User: The target is a MerR family transcriptional regulator from a Deltaproteobacteria bacterium, possibly just one domain of it. The site mixes a strip of acidic side chains with hydrophobic patches and scattered positive charges. How does an antibody Fv suit all of these at once?

Target sequence: MRFYSRTEIIKLLEIDDGFVEALEREDIVAPDAPARETGEFSEQMLERVRVAYNLVHDLEVNLPGVAIIVQMREEMSGLRHRLEGLLNDLRESSTDR

Starting Fv: VH: QVQLTESGPGLVAPSQSLSITCTVSGFSLTSYKVHWVRQPPGKGLEWLVVIYSDGDDNYNSALKSRLSISKDNSKSQVFLKMNSLQTDDTAMYYCARDNYFDYWGQGTTLTVSS VL: DIELTQSPATLSVTPGDSVSLSCRASQSISDIVHWYQQKSHESPRLLIKYADELESGIPSRFSGSGSGTDFTLSINSVETEDFGMYFCQQSFRFPRTFGGGTKLEIK

Predicted starting complex, target first:
């Protein structure tokens, strides 16, 4: 699993660290890397920053709105994975037992 | 007491290079980022570059080819090197701390004149 | 680059007046705007961070507002010590940029 430093996120997304700090102040992103890692942020946190930037830049969403959208997006992804698991369980039961 | 102090050569001829130093006290360069900002006489402010706590940097792309930033954490000093100076580089040069520039130095004047 | 346009360029007022200074961004920058005061022969001084957060030690007559592209610095009951230049600055996207400034002067 790869982790990213703050400066890596800034350069990858071509954003200012002031925007990352604003997202942290709104509890939208946080350092989530294990203490032994040299990076600070997971791929999930990088994706949150990317989504937040697009929402602000393209749709002019305020940061409280960004927080809600990011949360809903991740909850929907979690529900999709659970549904896929249930469908696999049903498929397996219907083929033999 | 947080303090930043700029020092530099004052007067430089065109096409030469300068090095200016920001000496900080009251905080550690391993905990805070530092920026360079300049202001031509009677004009507005122009952001030049930032150096981060971890030593990485980001430059104003318009000036990137002529700028170099570095620091010495143990001496509490940040260095700005600028090459190929022209008369329109004449300005007050400031260092400032953090994302919202909560502390500024007093500035050091650079005059580029033959 | 994100351009910040400040208006008016000069604002002449009498002490005791209330004023508003405008900063408009060329694209949406959320609330990631900071305001500075610069008096003659002095370094800039932070007043407001993140559009509306008053910096510690700054008088409560200063306030900020706005989000997206339009931002306002307000001074309720201007005092003689408030005359000088005011700049906005964005830290949403590199390069960081400043507005051209508004000069607040005595009428």
């Amino acid at each position: 699993m790869r982790f990213y430093s703050r400066t890596e996120i800034i350069k990858l997304l071509e954003i200012d660290d002031g925007f990352v700090e604003a997202l942290e102040r709104e509890d939208i992103v946080a350092p989530d890397a294990p203490a032994r890692e040299t990076g600070e942020f997971s791929e999930q946190m990088l994706e949150r920053v990317r989504v937040a930037y697009n929402l602000v830049h393209d749709l002019e969403v305020n940061l409280p709105g960004v927080a809600i959208i990011v949360q809903m997006r991740e909850e929907m992804s979690g529900l999709r994975h659970r549904l896929e698991g249930l469908l696999n369980d049903l498929r397996e039961s219907s083929t033999d037992r | 007491q947080v303090q930043l102090t700029e020092s530099g050569p004052g007067l430089v001829a065109p096409s030469q290079s300068l090095s200016i130093t920001c000496t900080v006290s009251g905080f550690s360069l391993t905990s805070y980022k530092v920026h360079w900002v300049r202001q031509p006489p009677g004009k507005g402010l122009e952001w030049l570059v930032v150096i981060y706590s971890d030593g990485d940097d980001n430059y104003n792309s318009a000036l990137k080819s002529r700028l170099s930033i570095s620091k010495d954490n143990s001496k509490s000093q940040v260095f700005l090197k600028m090459n190929s100076l022209q008369t329109d580089d004449t300005a007050m040069y400031y260092c400032a701390r953090d994302n919202y520039f909560d502390y500024w130095g007093q500035g050091t004047t650079l005059t580029v004149s033959s | 680059d994100i351009e910040l346009t400040q208006s008016p360029a000069t604002l002449s007022v009498t002490p005791g007046d209330s004023v508003s200074l405008s900063c408009r961004a060329s694209q949406s920058i959320s609330d990631i705007v900071h305001w500075y005061q610069q008096k003659s022969h002095e370094s800039p001084r932070l007043l407001i961070k993140y559009a509306d957060e008053l910096e510690s030690g700054i008088p409560s007559r200063f306030s900020g507002s706005g989000s997206g592209t339009d931002f306002t610095l307000s001074i309720n009951s201007v005092e003689t010590e408030d005359f000088g230049m005011y700049f906005c600055q964005q830290s949403f996207r590199f390069p960081r940029t400043f507005g051209g400034g508004t000069k607040l002067e005595i009428k």

Model: It has to cover greasy surface while leaving charged groups with partners or water. The target's acidic strip runs through Glu14, Asp16, Asp17 and Glu21. Phe19, Ala22, Tyr53 and Val56 face the light chain (LC), as does Arg25, while Thr7, Ile10 and Lys11 lie by the heavy chain (HC).

All structures and binding outcomes here are computed, and none is measured. Numbering runs sequentially along each chain, and the incumbent is the best design so far.

User: HC Asn58, in CDR-H2, grazes target Ile10. Following N58Q, how does the binder compare with the starting design?

Model: It is predicted to bind comparably, so the swap is dropped. Gln58 hydrogen-bonds to target Lys11, and the bond to target Thr7 passes from HC Asp56 to HC Asp54. An exposed hydrogen bond probably gains little over one to water.

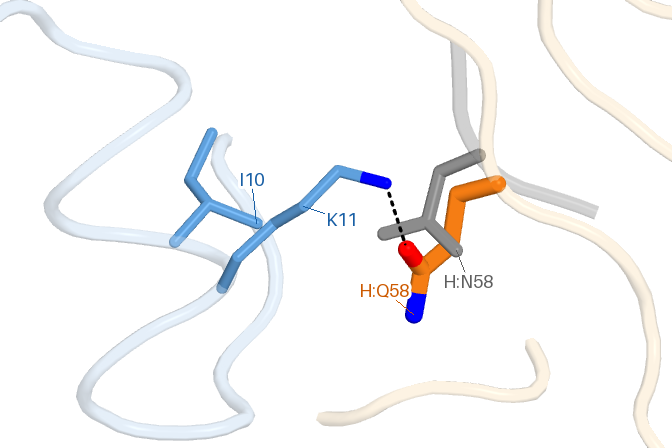
HC N58Q beside target Ile10 and Lys11, with the old side chain gray, the new one orange and target residues blue. These views use one predicted model apiece and draw its polar contacts as dashes; the description keeps to bonds found in a majority of the models.

User: LC Phe92, in CDR-L3, rests on target Phe19, Tyr53 and Val56 and bonds backbone to backbone with Asp16. Is the F92M mutant tighter or looser?

Model: Neither; predicted affinity matches the incumbent's, and Phe92 stays. Methionine keeps all those contacts, suggesting that hydrophobic bulk can serve here without a ring.

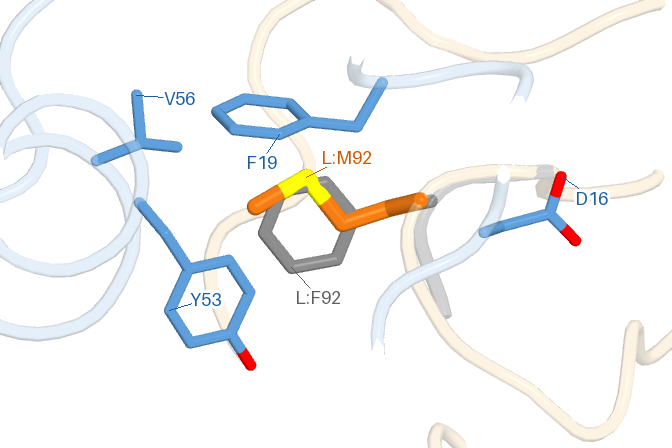
LC F92M with target Asp16, Phe19, Tyr53 and Val56.

User: LC Tyr50, in CDR-L2, hydrogen-bonds to target Glu21 and lies against Arg25. What does Y50F do to affinity?

Model: Nothing meaningful in the prediction, so it is set aside. Phe50 loses the hydrogen bond but touches target Ala22 and Arg25, while LC Ser30 meets target Val56. The hydroxyl seems dispensable in this setting.

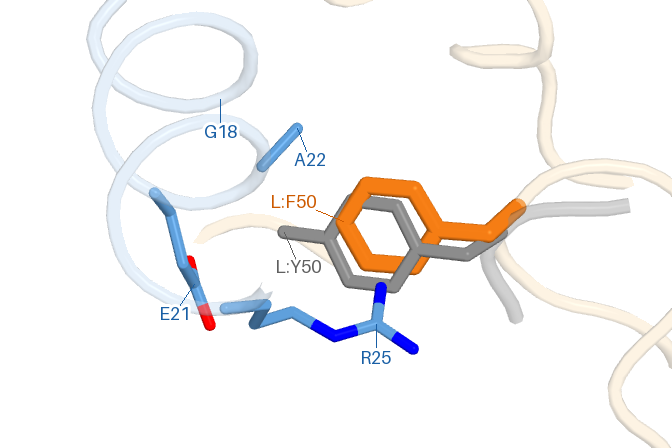
LC Y50F with target Gly18, Glu21, Ala22 and Arg25.

User: LC Ser28, in CDR-L1, bonds to the backbone of target Val56 and touches Glu60. Were the binder to carry S28L, how would it fare?

Model: Likely on par with the incumbent, which stands. Leu28 gives up the hydrogen bond and leans on target His57 and Glu60, perhaps an even trade. HC Asp56 also loses its bond to target Thr7.

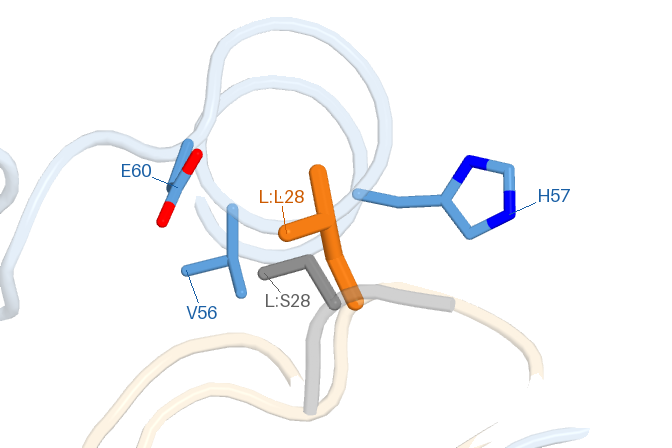
LC S28L with target Val56, His57 and Glu60.

User: Back to LC Tyr50, against target Glu21 and Arg25. How does the binder compare following Y50N?

Model: Modelled binding is comparable, and tyrosine remains. Asn50 only brushes Arg25, but LC Asp31 forms a salt bridge with that arginine and HC Tyr100 settles against target Glu21. Neighbors may make up for the missing ring.

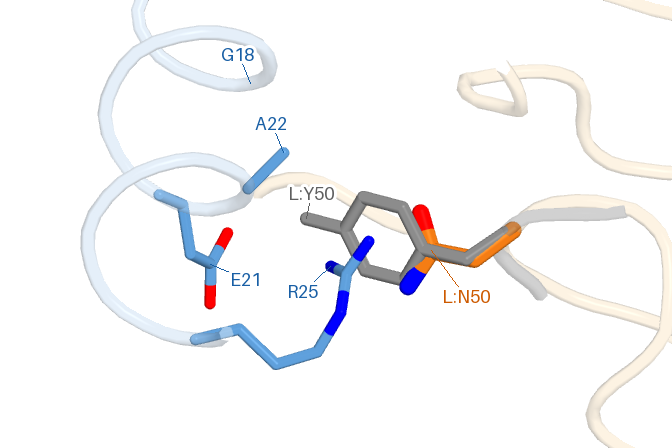
LC Y50N with target Gly18, Glu21, Ala22 and Arg25.

User: LC Asp31, in CDR-L1, makes glancing contact with target Leu63. Is the D31M mutant tighter or looser?

Model: Tighter, by prediction, and it becomes the incumbent. Met31 lies against target Ala22, and the bond to target Thr7 shifts from HC Asp56 to HC Asp54. A nonpolar chain plausibly suits the surface around Ala22 better than a carboxylate, which is costly to strip of water.

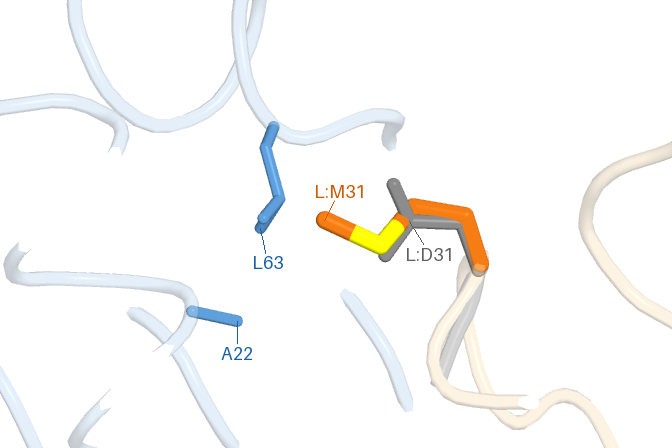
LC D31M with target Ala22 and Leu63.

User: HC Tyr52, in CDR-H2, covers target Thr7 and Ile10. HC Asn99, in CDR-H3, hydrogen-bonds to target Asp17 and Glu21. What do Y52L and N99H together do to affinity?

Model: They lower predicted affinity sharply and are discarded. The mutant has no reliable docked arrangement, so its contacts are unknown. Losing the ring or disturbing the hydrogen bonds could each matter, and the pair does not separate them.

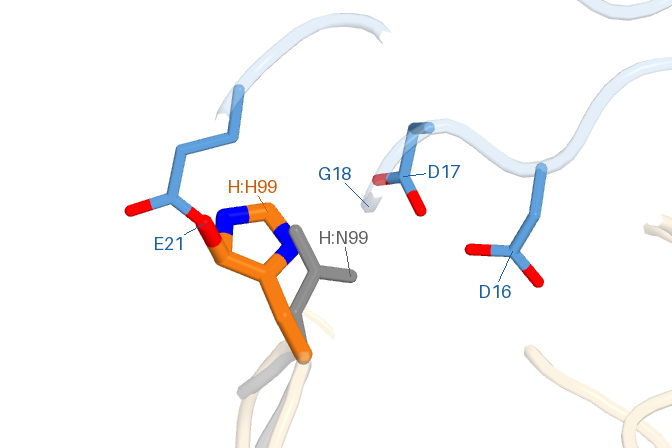
HC N99H with target Asp16, Asp17, Gly18 and Glu21.

User: LC Ser30, in CDR-L1, skims target Val56 and Leu63. How would a binder carrying S30V fare?

Model: Likely level with the incumbent, so serine stays. Val30 sits more fully on both residues, but LC Gln27 loses its hydrogen bond to target His57, which may offset the gain.

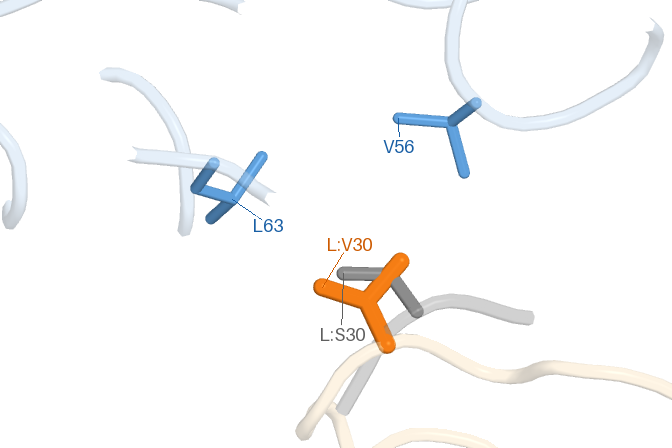
LC S30V with target Val56 and Leu63.

User: HC Tyr100, in CDR-H3, just reaches target Glu21. Following Y100K, how does the binder compare?

Model: It is predicted to bind far worse and is rejected. No dependable placement emerges, despite the apparent charge match. So light a contact does not explain the loss; the ring may support the loop or the pairing of HC with LC.

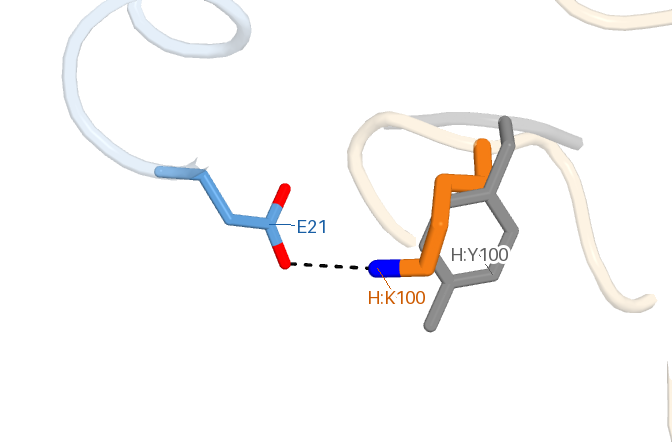
HC Y100K with target Glu21.

User: LC Arg96, in CDR-L3, presses on target Asp16 and forms a salt bridge with it. Is the R96T mutant tighter or looser?

Model: Much tighter in the prediction, making it the new incumbent. Thr96 hardly reaches Asp16, and LC Phe94 leaves that residue too. However, LC Ser91 now sits against Asp16 and gains a backbone-to-backbone bond with target Gly18, while HC Lys33 rests on target Asp17. Arginine's bulk may have held the loop away, costing more than its salt bridge repaid.

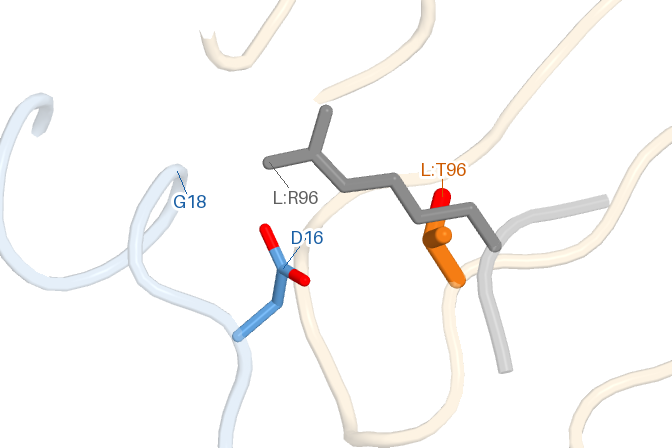
LC R96T with target Asp16 and Gly18.

User: That LC Ser91 touches target Asp16 and bonds through its backbone to the backbones of Gly18 and Phe19. What does S91M do to affinity?

Model: It lowers predicted affinity greatly, so serine is retained. Met91 keeps the Asp16 and Phe19 contacts but loses the Gly18 bond. HC Asn99 also loses its bond to target Asp17, and LC Tyr50 stops resting on target Glu21. A large side chain probably pries the surfaces apart, outweighing relief of the repulsion between HC Asp98 and that glutamate.

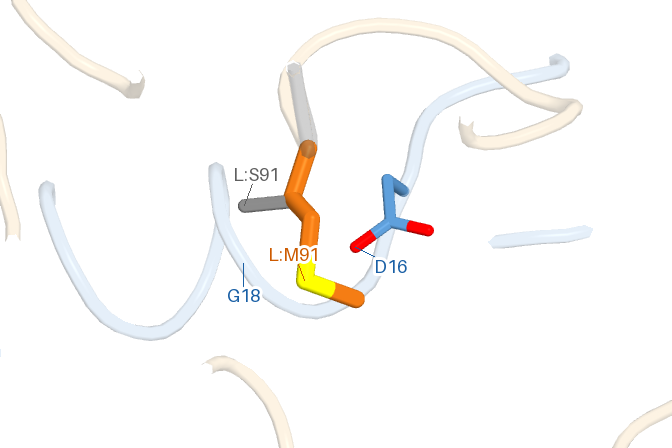
LC S91M with target Asp16 and Gly18.

User: LC Tyr50 now bonds to target Glu21 and the Gly18 backbone, and touches Arg25. LC Phe94, in CDR-L3, lies on target Glu14 and Ile15, with a backbone bond to Glu14. How would Y50F with F94L fare?

Model: Likely worse than the incumbent, which stands. Phe50 touches target Glu21, Ala22 and Arg25 without hydrogen bonds. Leu94 moves to target Asp16, which LC Ser91 no longer rests on, and LC Lys49 ends up near the like-charged Arg25. Y50F was neutral earlier, casting suspicion on F94L, but Tyr50 has since gained the Gly18 bond, so either could contribute.

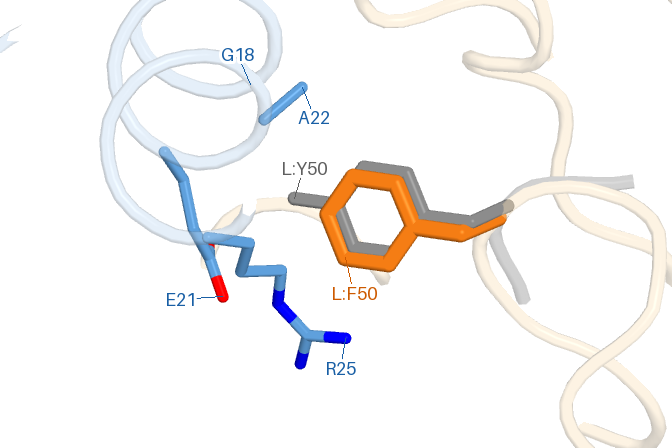
LC Y50F with target Gly18, Glu21, Ala22 and Arg25.

User: HC Tyr52 covers target Thr7 and Ile10, and LC Phe92 covers target Phe19, Tyr53 and Val56. Following Y52K and F92K, how does the binder compare?

Model: Predicted binding is far worse, with no trustworthy docking, and both swaps are dropped. Each puts a charge against largely nonpolar surface, a plausible penalty, though their shares are unknown.

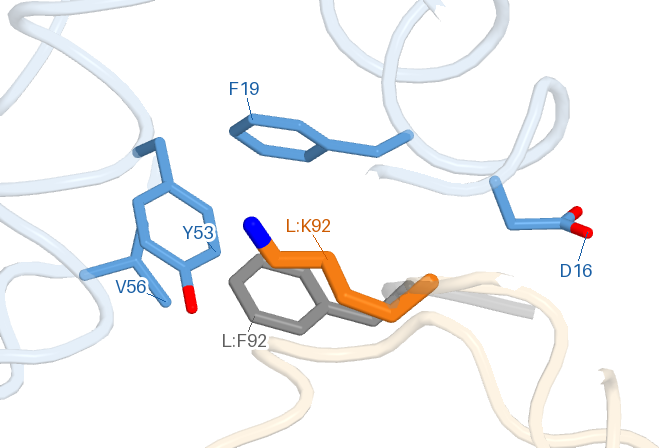
LC F92K, overlaid on the earlier design's pose, with target Asp16, Phe19, Tyr53 and Val56.

User: HC Asp56, in CDR-H2, touches target Thr7 and forms a salt bridge with Lys11. Is the D56R mutant tighter or looser?

Model: Much looser, as computed, so aspartate stays. Arg56 touches target Thr7 and Glu8, but the salt bridge is gone, and LC Arg93 replaces LC Phe94 against target Glu14. Reversing the charge beside Lys11 is the likely cost.

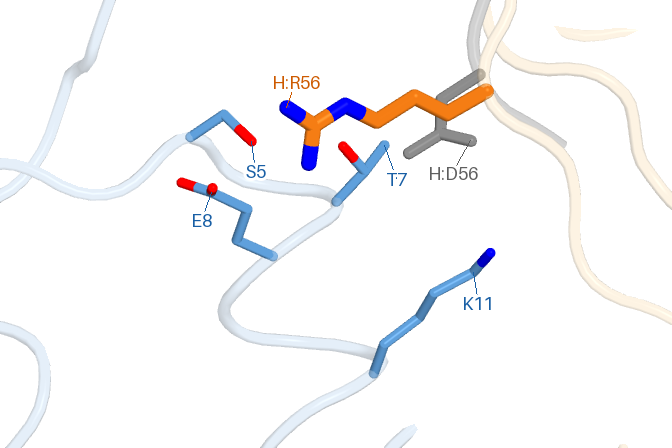
HC D56R with target Ser5, Thr7, Glu8 and Lys11.

User: HC Lys33, in CDR-H1, forms a salt bridge with target Asp17. LC Lys49, in the framework, has no lasting target contact. What do K33N and K49Q together do to affinity?

Model: They raise predicted affinity, and both join the incumbent. Asn33 only grazes Asp17, while Gln49 hydrogen-bonds to target Arg25. LC Tyr50 shifts from target Glu21 toward Gly18, and HC Asn99 loses its bond to Asp17, which now lies near the like-charged HC Asp98. Replacing a positive charge near Arg25 with a hydrogen-bond partner may outweigh those costs, but neither swap is tested alone.

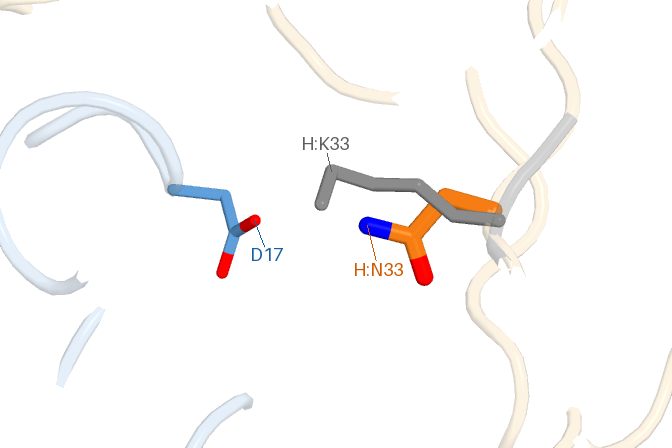
HC K33N with target Asp17.

User: HC Tyr100 skims target Glu21 and Arg25. LC Phe92 still holds the Phe19 patch and its backbone bond to target Asp16. How would Y100L with F92P fare?

Model: Likely far worse, and neither is kept. The mutant finds no credible position on the target. Proline lacks a backbone NH and constrains the loop, while leucine removes the ring also lost in Y100K. Either might be responsible.

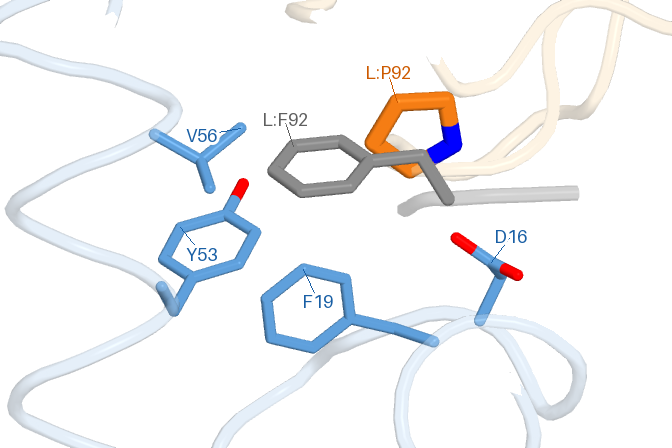
LC F92P with target Asp16, Phe19, Tyr53 and Val56.

User: HC Asn33 lightly touches target Asp17, and HC Tyr52 rests on target Thr7 and Ile10. Following N33T and Y52D, how does the binder compare?

Model: It is predicted to bind far worse, with its placement unresolved, so the incumbent stands. Aspartate would cover Ile10 poorly, though threonine's contribution cannot be separated out.

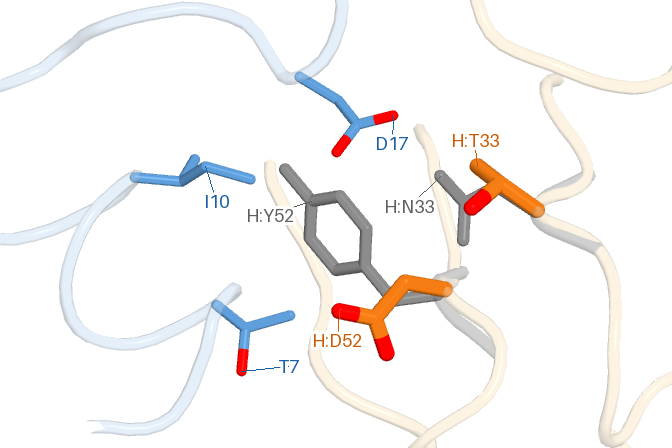
HC Y52D and N33T, overlaid on the earlier design's pose, with target Thr7, Ile10 and Asp17.

User: Which design is best overall, and what does this target want?

Model: The best carries HC K33N with LC D31M, K49Q and R96T. It is predicted to bind far better than the start, with a confidently modelled interface.

Final Fv: VH: QVQLTESGPGLVAPSQSLSITCTVSGFSLTSYNVHWVRQPPGKGLEWLVVIYSDGDDNYNSALKSRLSISKDNSKSQVFLKMNSLQTDDTAMYYCARDNYFDYWGQGTTLTVSS VL: DIELTQSPATLSVTPGDSVSLSCRASQSISMIVHWYQQKSHESPRLLIQYADELESGIPSRFSGSGSGTDFTLSINSVETEDFGMYFCQQSFRFPTTFGGGTKLEIK

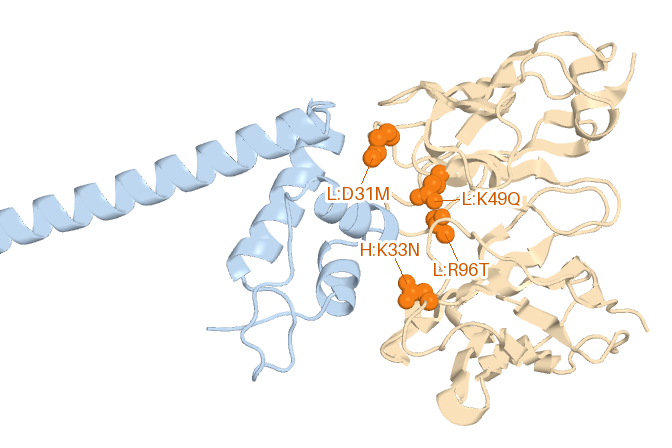
The final complex, with the target pale blue, the binder pale orange and side chains that differ from the start as orange spheres.

The predictions favor a close fit of CDR-L3, whose backbone bonds to target Glu14, Asp16, Gly18 and Phe19. That means small residues at LC 91 and 96, and a large hydrophobic one, phenylalanine or methionine, at LC 92. LC Phe94 is best retained. Methionine is preferred to aspartate at LC 31, although its Ala22 contact does not persist in the final model. Extra hydrophobic bulk at LC 28 or 30 brings no clear gain.

On the HC, they favor an acid at 56 facing target Lys11, and keeping Tyr52, Asn99 and Tyr100, though only Tyr100 is changed in isolation. Neutral amides at HC 33 and LC 49 are favored as a pair, with the latter meeting target Arg25.

They disfavor bulk at LC 91, arginine at HC 56 and, less certainly, charges on the hydrophobic patches or proline at LC 92. They also warn against adding positive residues simply because the site is acidic: the best design gives up salt bridges to both Asp16 and Asp17.